Q: The target is a DUF2007 domain-containing protein from Desulforamulus: MFCPKCKCEYREGFTVCADCKIQLVDELQEEIPQNKEYIQYVYIMSSLNPGEITFIKSILESENITYYIKGENNLYTPLTEPARVMVSKEQAELVKVLLREL

The starting binder is a nanobody: QVQLVESGGGSVQAGGSLRLSCAASGQTSNLKVAGWFRQAPGKEREGVAALRVSTGRTYYADSVKGRFTVSLDNAKNTVYLQMNSLKPEDTALYYCAALQRSPDGDGRRTVDVYWGQGTQVTVSA

How does it sit?

A: Its Val33, Phe37, Ala97, Leu99 and Val113 gather around the target's Phe55, on a helix. Binder Arg57 and Arg101 form salt bridges with target Glu63 and Glu52, respectively. Numbering is sequential along each chain, not by an antibody scheme. All structures and outcomes here are computed, not measured.

Q: Binder Val111 in CDR3 touches target Asn49 and Glu52, Val33 in CDR1 meets target Phe55, and Gly107 has no lasting contact. Does V33A+G107D+V111F make the binder stick better?

A: No, predicted binding is far worse, with no reliable pose. Phenylalanine may be too bulky for that polar spot, but this mutant alone cannot separate the changes.

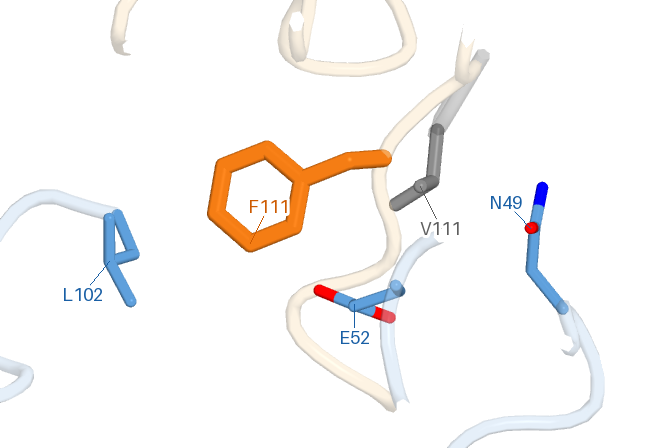
V111F is overlaid on the earlier pose near target Asn49, Glu52 and Leu102, with the old side chain gray, the new orange and target residues blue. Throughout, dashed lines are the polar contacts of just the one model drawn; the text follows the consensus of the predictions, so the two can differ.

Q: Binder Gly35 grazes target Phe55, Tyr59 lies against target Ile59, Glu63 and Leu98, and Arg101 holds target Glu52 and Leu102. Does G35K+Y59F+R101Y bind more tightly or more loosely than the running best?

A: Far more loosely, by prediction, and its placement is uncertain. It gives up a salt-bridging arginine and puts a charge beside an aromatic ring; either could hurt.

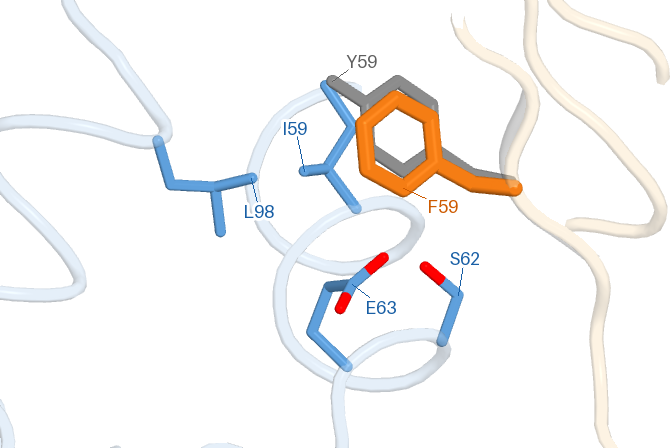
Y59F is overlaid on the earlier pose beside target Ile59, Ser62, Glu63 and Leu98.

Q: Binder Leu99 rests against target Glu52 and Phe55. After Y59I+L99R+R101H, which also replaces that tyrosine and arginine, how well does it bind?

A: Probably far less well, as no dependable pose emerges. Arginine may be a poor substitute for leucine's greasy cover over the target's ring, though the other changes could contribute.

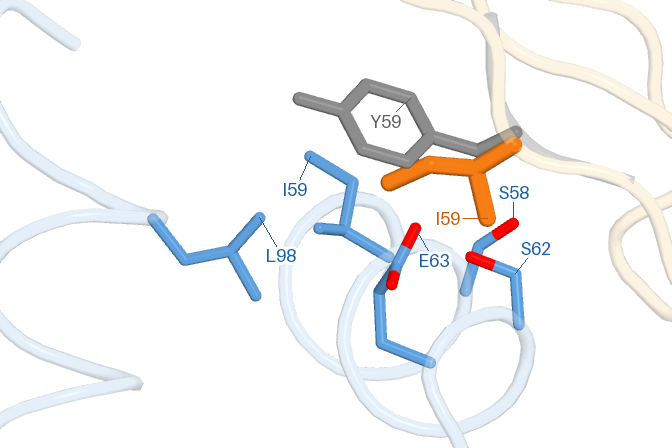
Y59I is overlaid on the earlier pose near target Ser58, Ile59, Ser62, Glu63 and Leu98.

Q: Binder Ser54 and Gly105 have no stable contacts, while Val111 adjoins target Asn49 and Glu52. Does S54R+G105Y+V111F improve binding?

A: No, it is predicted to bind far worse, without a settled pose. V111F is again a suspect, since it alone replaces a contacting residue.

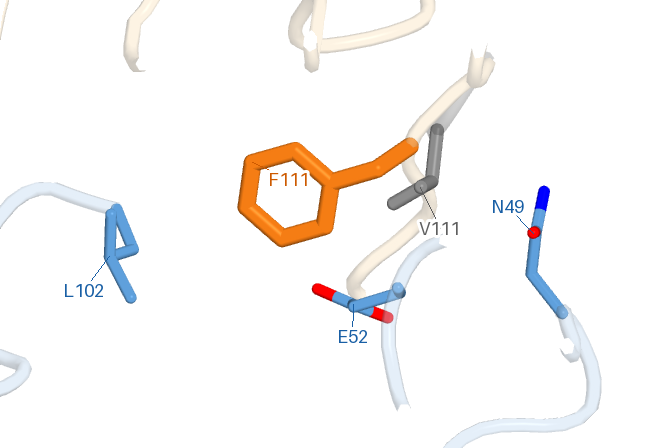
V111F is overlaid on the earlier pose beside target Asn49, Glu52 and Leu102.

Q: Binder Gly35 and Ala98 brush target Phe55, and Arg101 pairs with target Glu52. Does G35R+A98L+R101G make it stick better?

A: No, modelled binding is far worse and the pose is unclear. Larger side chains may crowd the space around the target's ring, while glycine cannot form a salt bridge.

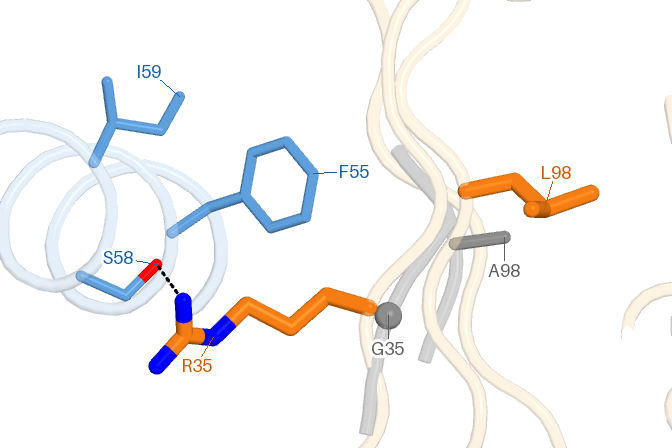
G35R and A98L are shown with target Phe55, Ser58 and Ile59.

Q: Binder Val33 touches target Phe55, and Gly107 has no regular partner. Is V33A+G107D tighter or looser than the running best?

A: Tighter, by prediction, so it becomes the running best. Binder Ala33 still meets target Phe55, Asp107 finds no partner, and Tyr59 loses target Leu98, so contacts don't explain the gain. The comparison does implicate V111F, the only difference from the first mutant.

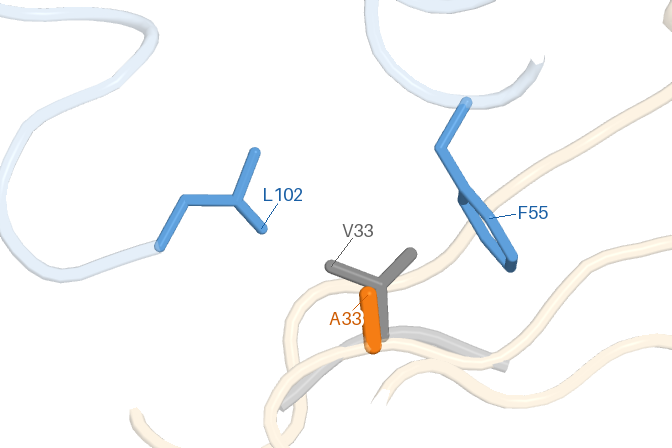
V33A is shown with target Phe55 and Leu102.

Q: Binder Ala98 skims target Phe55, and Leu99 covers it and target Glu52. After A98D+L99D, how well does it bind?

A: Probably far less well, with no trustworthy pose. Carboxylates are costly to bury against a ring and would likely repel the target's Glu52.

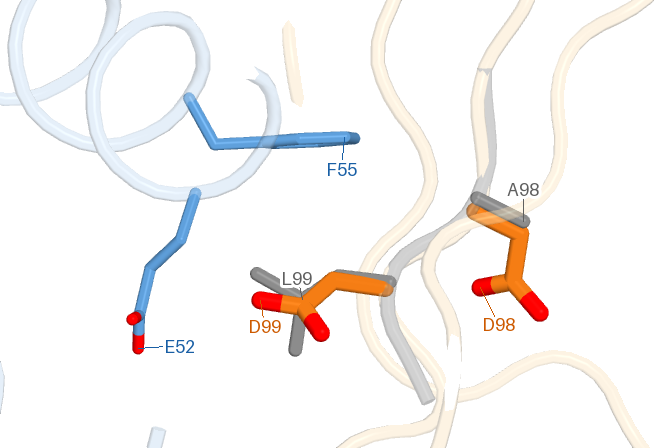
L99D and A98D are overlaid on the earlier pose near target Glu52 and Phe55.

Q: Binder Gly35 lies just within reach of target Phe55, and Arg57 in CDR2 pairs with target Glu63. Does G35P+R57G improve binding?

A: No, the prediction is far worse and gives no firm placement. Proline may distort the binder's strand, and the salt-bridging side chain is gone.

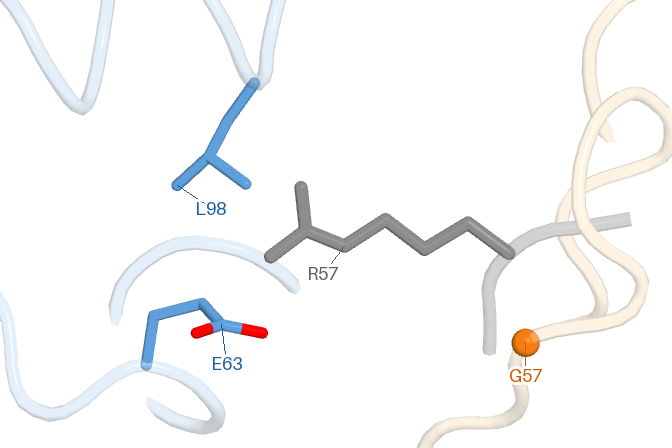
R57G is shown with target Glu63 and Leu98.

Q: Binder Lys32 and Arg52 touch target Leu102, with Arg52 also hydrogen-bonding to the target backbone at Leu98 and Arg100. Val111 sits by target Asn49 and Glu52. Does K32R+R52T+V111K make it stick better?

A: Yes, predicted binding improves, and this is the new running best. Binder Thr52 and Thr55 hydrogen-bond to target Glu101, and Arg32 to its backbone. Binder Lys111 keeps the backbone bond to target Asn49 and takes over the salt bridge to target Glu52 from Arg101. Binder Arg57 trades target Glu63 for Glu101 and Leu98. Better pairing with the target's acids plausibly helps, though no single change can claim credit.

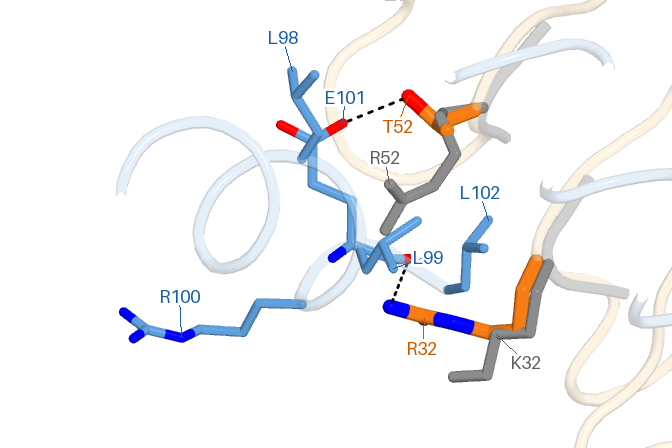
R52T and K32R are shown with the target stretch from Leu98 to Leu102.

Q: Binder Gly35 and Asp112 lightly touch target Phe55 and Asn49, respectively. Is G35V+D112K tighter or looser than the running best?

A: Far looser, as modelled, with no convincing pose. Every replacement of binder Gly35 so far has fared badly, suggesting little room there, but each came with other changes.

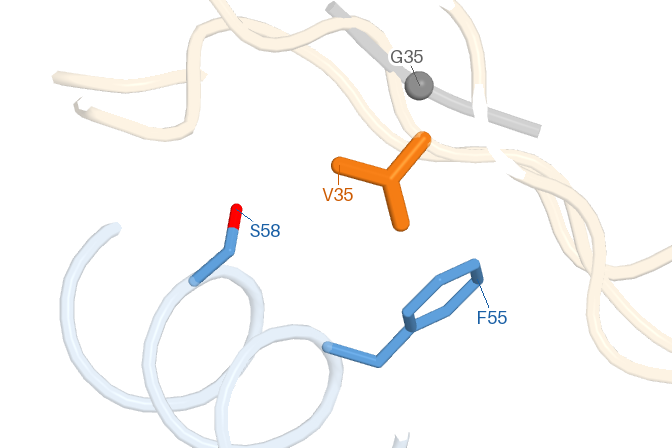
G35V is shown with target Phe55 and Ser58.

Q: Binder Arg57 holds target Leu98 and Glu101, Ala97 meets target Phe55, and Asp112 grazes target Asn49. After R57Y+A97H+D112T, how well does it bind?

A: Probably far less well, and the pose shifts. Binder Tyr57 hydrogen-bonds to target Glu63 and His97 to target Thr54, while Thr112 has no lasting contact. Binder Phe37 slides off target Phe55 and Ser58 onto Pro50 and Gly51. The new bonds apparently cannot repay the disturbed core and lost salt bridge.

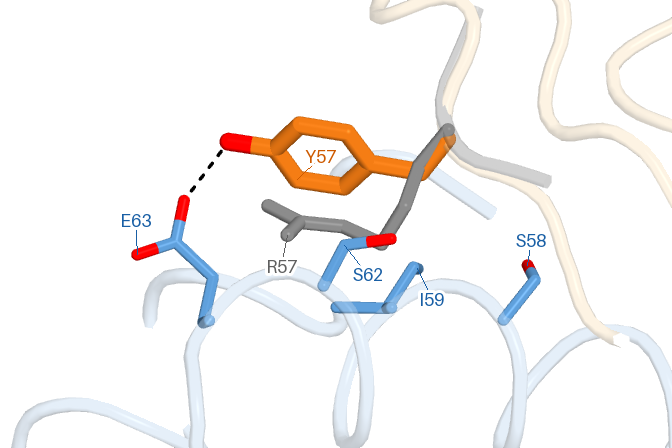
R57Y is shown with the old binder overlaid on the new pose, near target Ser58, Ile59, Ser62 and Glu63.

Q: Binder Tyr59 now spans target Ile59, Ser62, Glu63 and Leu98. Leu99 touches target Glu52, Phe55 and Leu102, and Lys111 pairs with that Glu52. Does Y59V+L99E+K111R improve binding?

A: No, computed binding is far worse, with no reliable placement. K111R preserves charge, so the likelier causes are the shrunken tyrosine and another charged replacement for leucine.

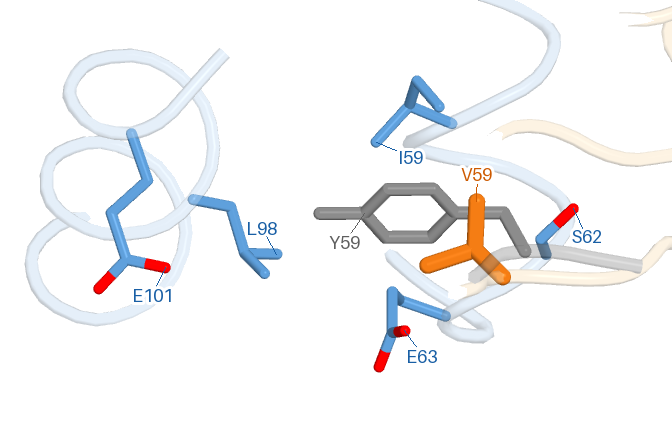
Y59V is shown with target Ile59, Ser62, Glu63, Leu98 and Glu101.

Q: Binder Arg32 bonds to the backbone of target Glu101 and touches target Leu102. Gln100 has no fixed partner, and Asp112 brushes target Asn49. Does R32K+Q100I+D112Q make it stick better?

A: No, predicted binding is worse. Binder Lys32 keeps target Leu102 but lacks the hydrogen bond, and Arg57 loses its bridge to target Glu101. Binder Ile100 and Gln112 add no contacts, though Ala50 settles against target Phe55. A weaker hold on that glutamate may explain the decline.

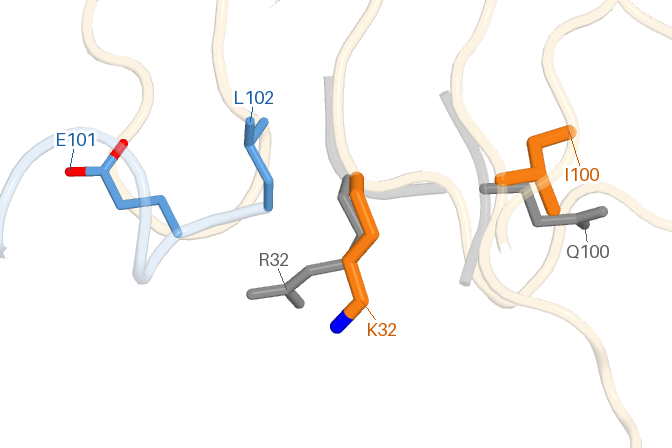
R32K and Q100I are shown with target Glu101 and Leu102.

Q: Binder Arg32 and Thr52 both bond to target Glu101, while Asp112 skims target Asn49. Is R32K+T52N+D112N tighter or looser than the running best?

A: Far looser, by prediction. Binder Asn52 bonds to the backbone of target Arg100 instead, Lys32 makes only glancing contact, and Asn112 stays peripheral. Binder Thr55 and Arg57 also lose their bonds to target Glu101, which suggests these residues grip it cooperatively.

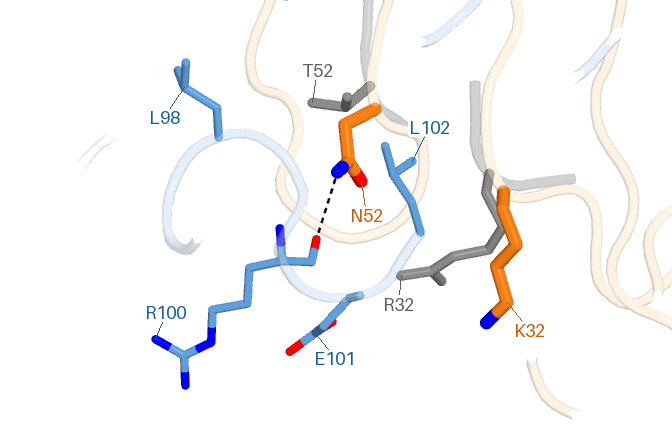
T52N and R32K are shown with target Leu98, Arg100, Glu101 and Leu102.

Q: Binder Ala50 in CDR2 grazes target Phe55, Thr110 has no lasting contact, and Asp112 brushes target Asn49. After A50P+T110N+D112E, how well does it bind?

A: Probably better, making it the running best. Binder Pro50 nestles against target Phe55, Ser58 and Ile59, while Asn110 and Glu112 add no contacts. Binder Arg108 reaches target Ser46 and forms a backbone bond with target Leu48, and Arg57 returns from target Glu101 to Glu63. Proline may fill a hydrophobic gap, but a repositioned CDR3 could matter too.

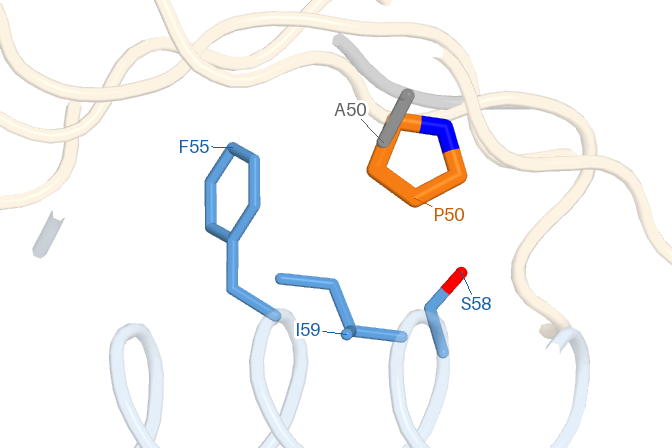
A50P is shown with target Phe55, Ser58 and Ile59.

Q: Binder Arg32 holds target Glu101 and Leu102, and Tyr59 covers target Ile59, Ser62, Glu63 and Leu98. Does R32P+Y59N improve binding?

A: No, it is predicted to bind far worse. Binder Asn59 hydrogen-bonds to target Glu63 but leaves target Ile59 and Leu98. Binder Pro32 keeps only target Leu102, and Thr52 and Thr55 lose their bonds to target Glu101, though Arg101 gains one to its backbone. Lost packing and a weakened polar network probably both count.

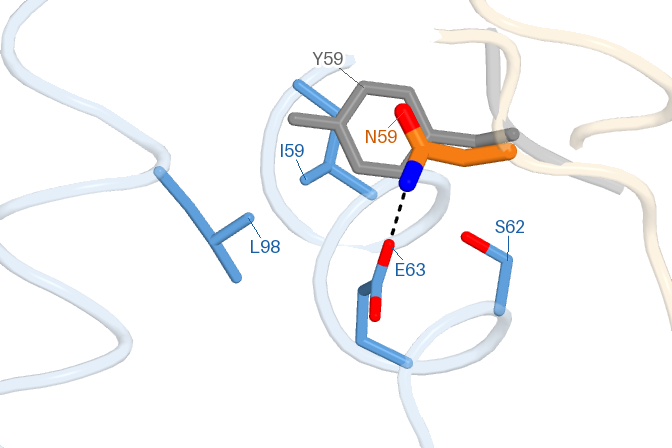
Y59N is shown with target Ile59, Ser62, Glu63 and Leu98.

Q: Which design is best overall?

A: The one carrying K32R+V33A+A50P+R52T+G107D+T110N+V111K+D112E, which has a confidently modelled interface and is predicted to bind far better than the start: QVQLVESGGGSVQAGGSLRLSCAASGQTSNLRAAGWFRQAPGKEREGVAPLTVSTGRTYYADSVKGRFTVSLDNAKNTVYLQMNSLKPEDTALYYCAALQRSPDGDDRRNKEVYWGQGTQVTVSA

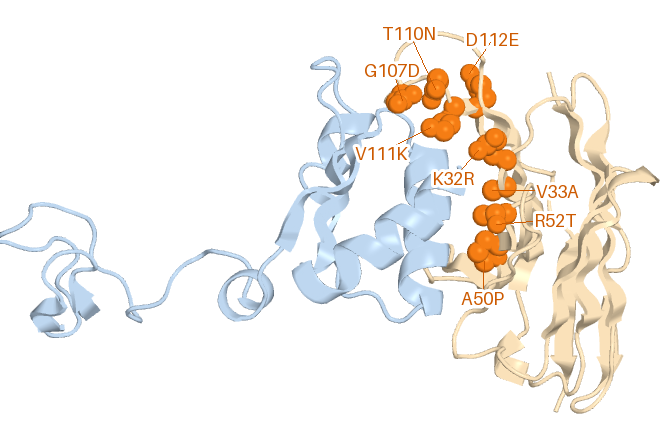
The final complex shows the target in pale blue and the binder in pale orange, with side chains that differ from the start as orange spheres.

Q: What does this target want from a binder?

A: The predictions favor a snug, uncharged pocket for target Phe55, built from binder Ala33, Phe37, Pro50, Ala97, Leu99 and Val113, with Tyr59 covering the neighboring target Ile59 and Leu98. Around it, they favor partners for the target's acids: binder Arg32, Thr52 and Thr55 for Glu101, Lys111 for Glu52, and Arg57 for Glu63. They disfavor phenylalanine at binder position 111. Less certainly, because those changes came in groups, they argue against replacing binder Gly35, Tyr59 or Arg101, putting charge at 99, enlarging 97 or 98, or disturbing the hydrogen bonds to target Glu101.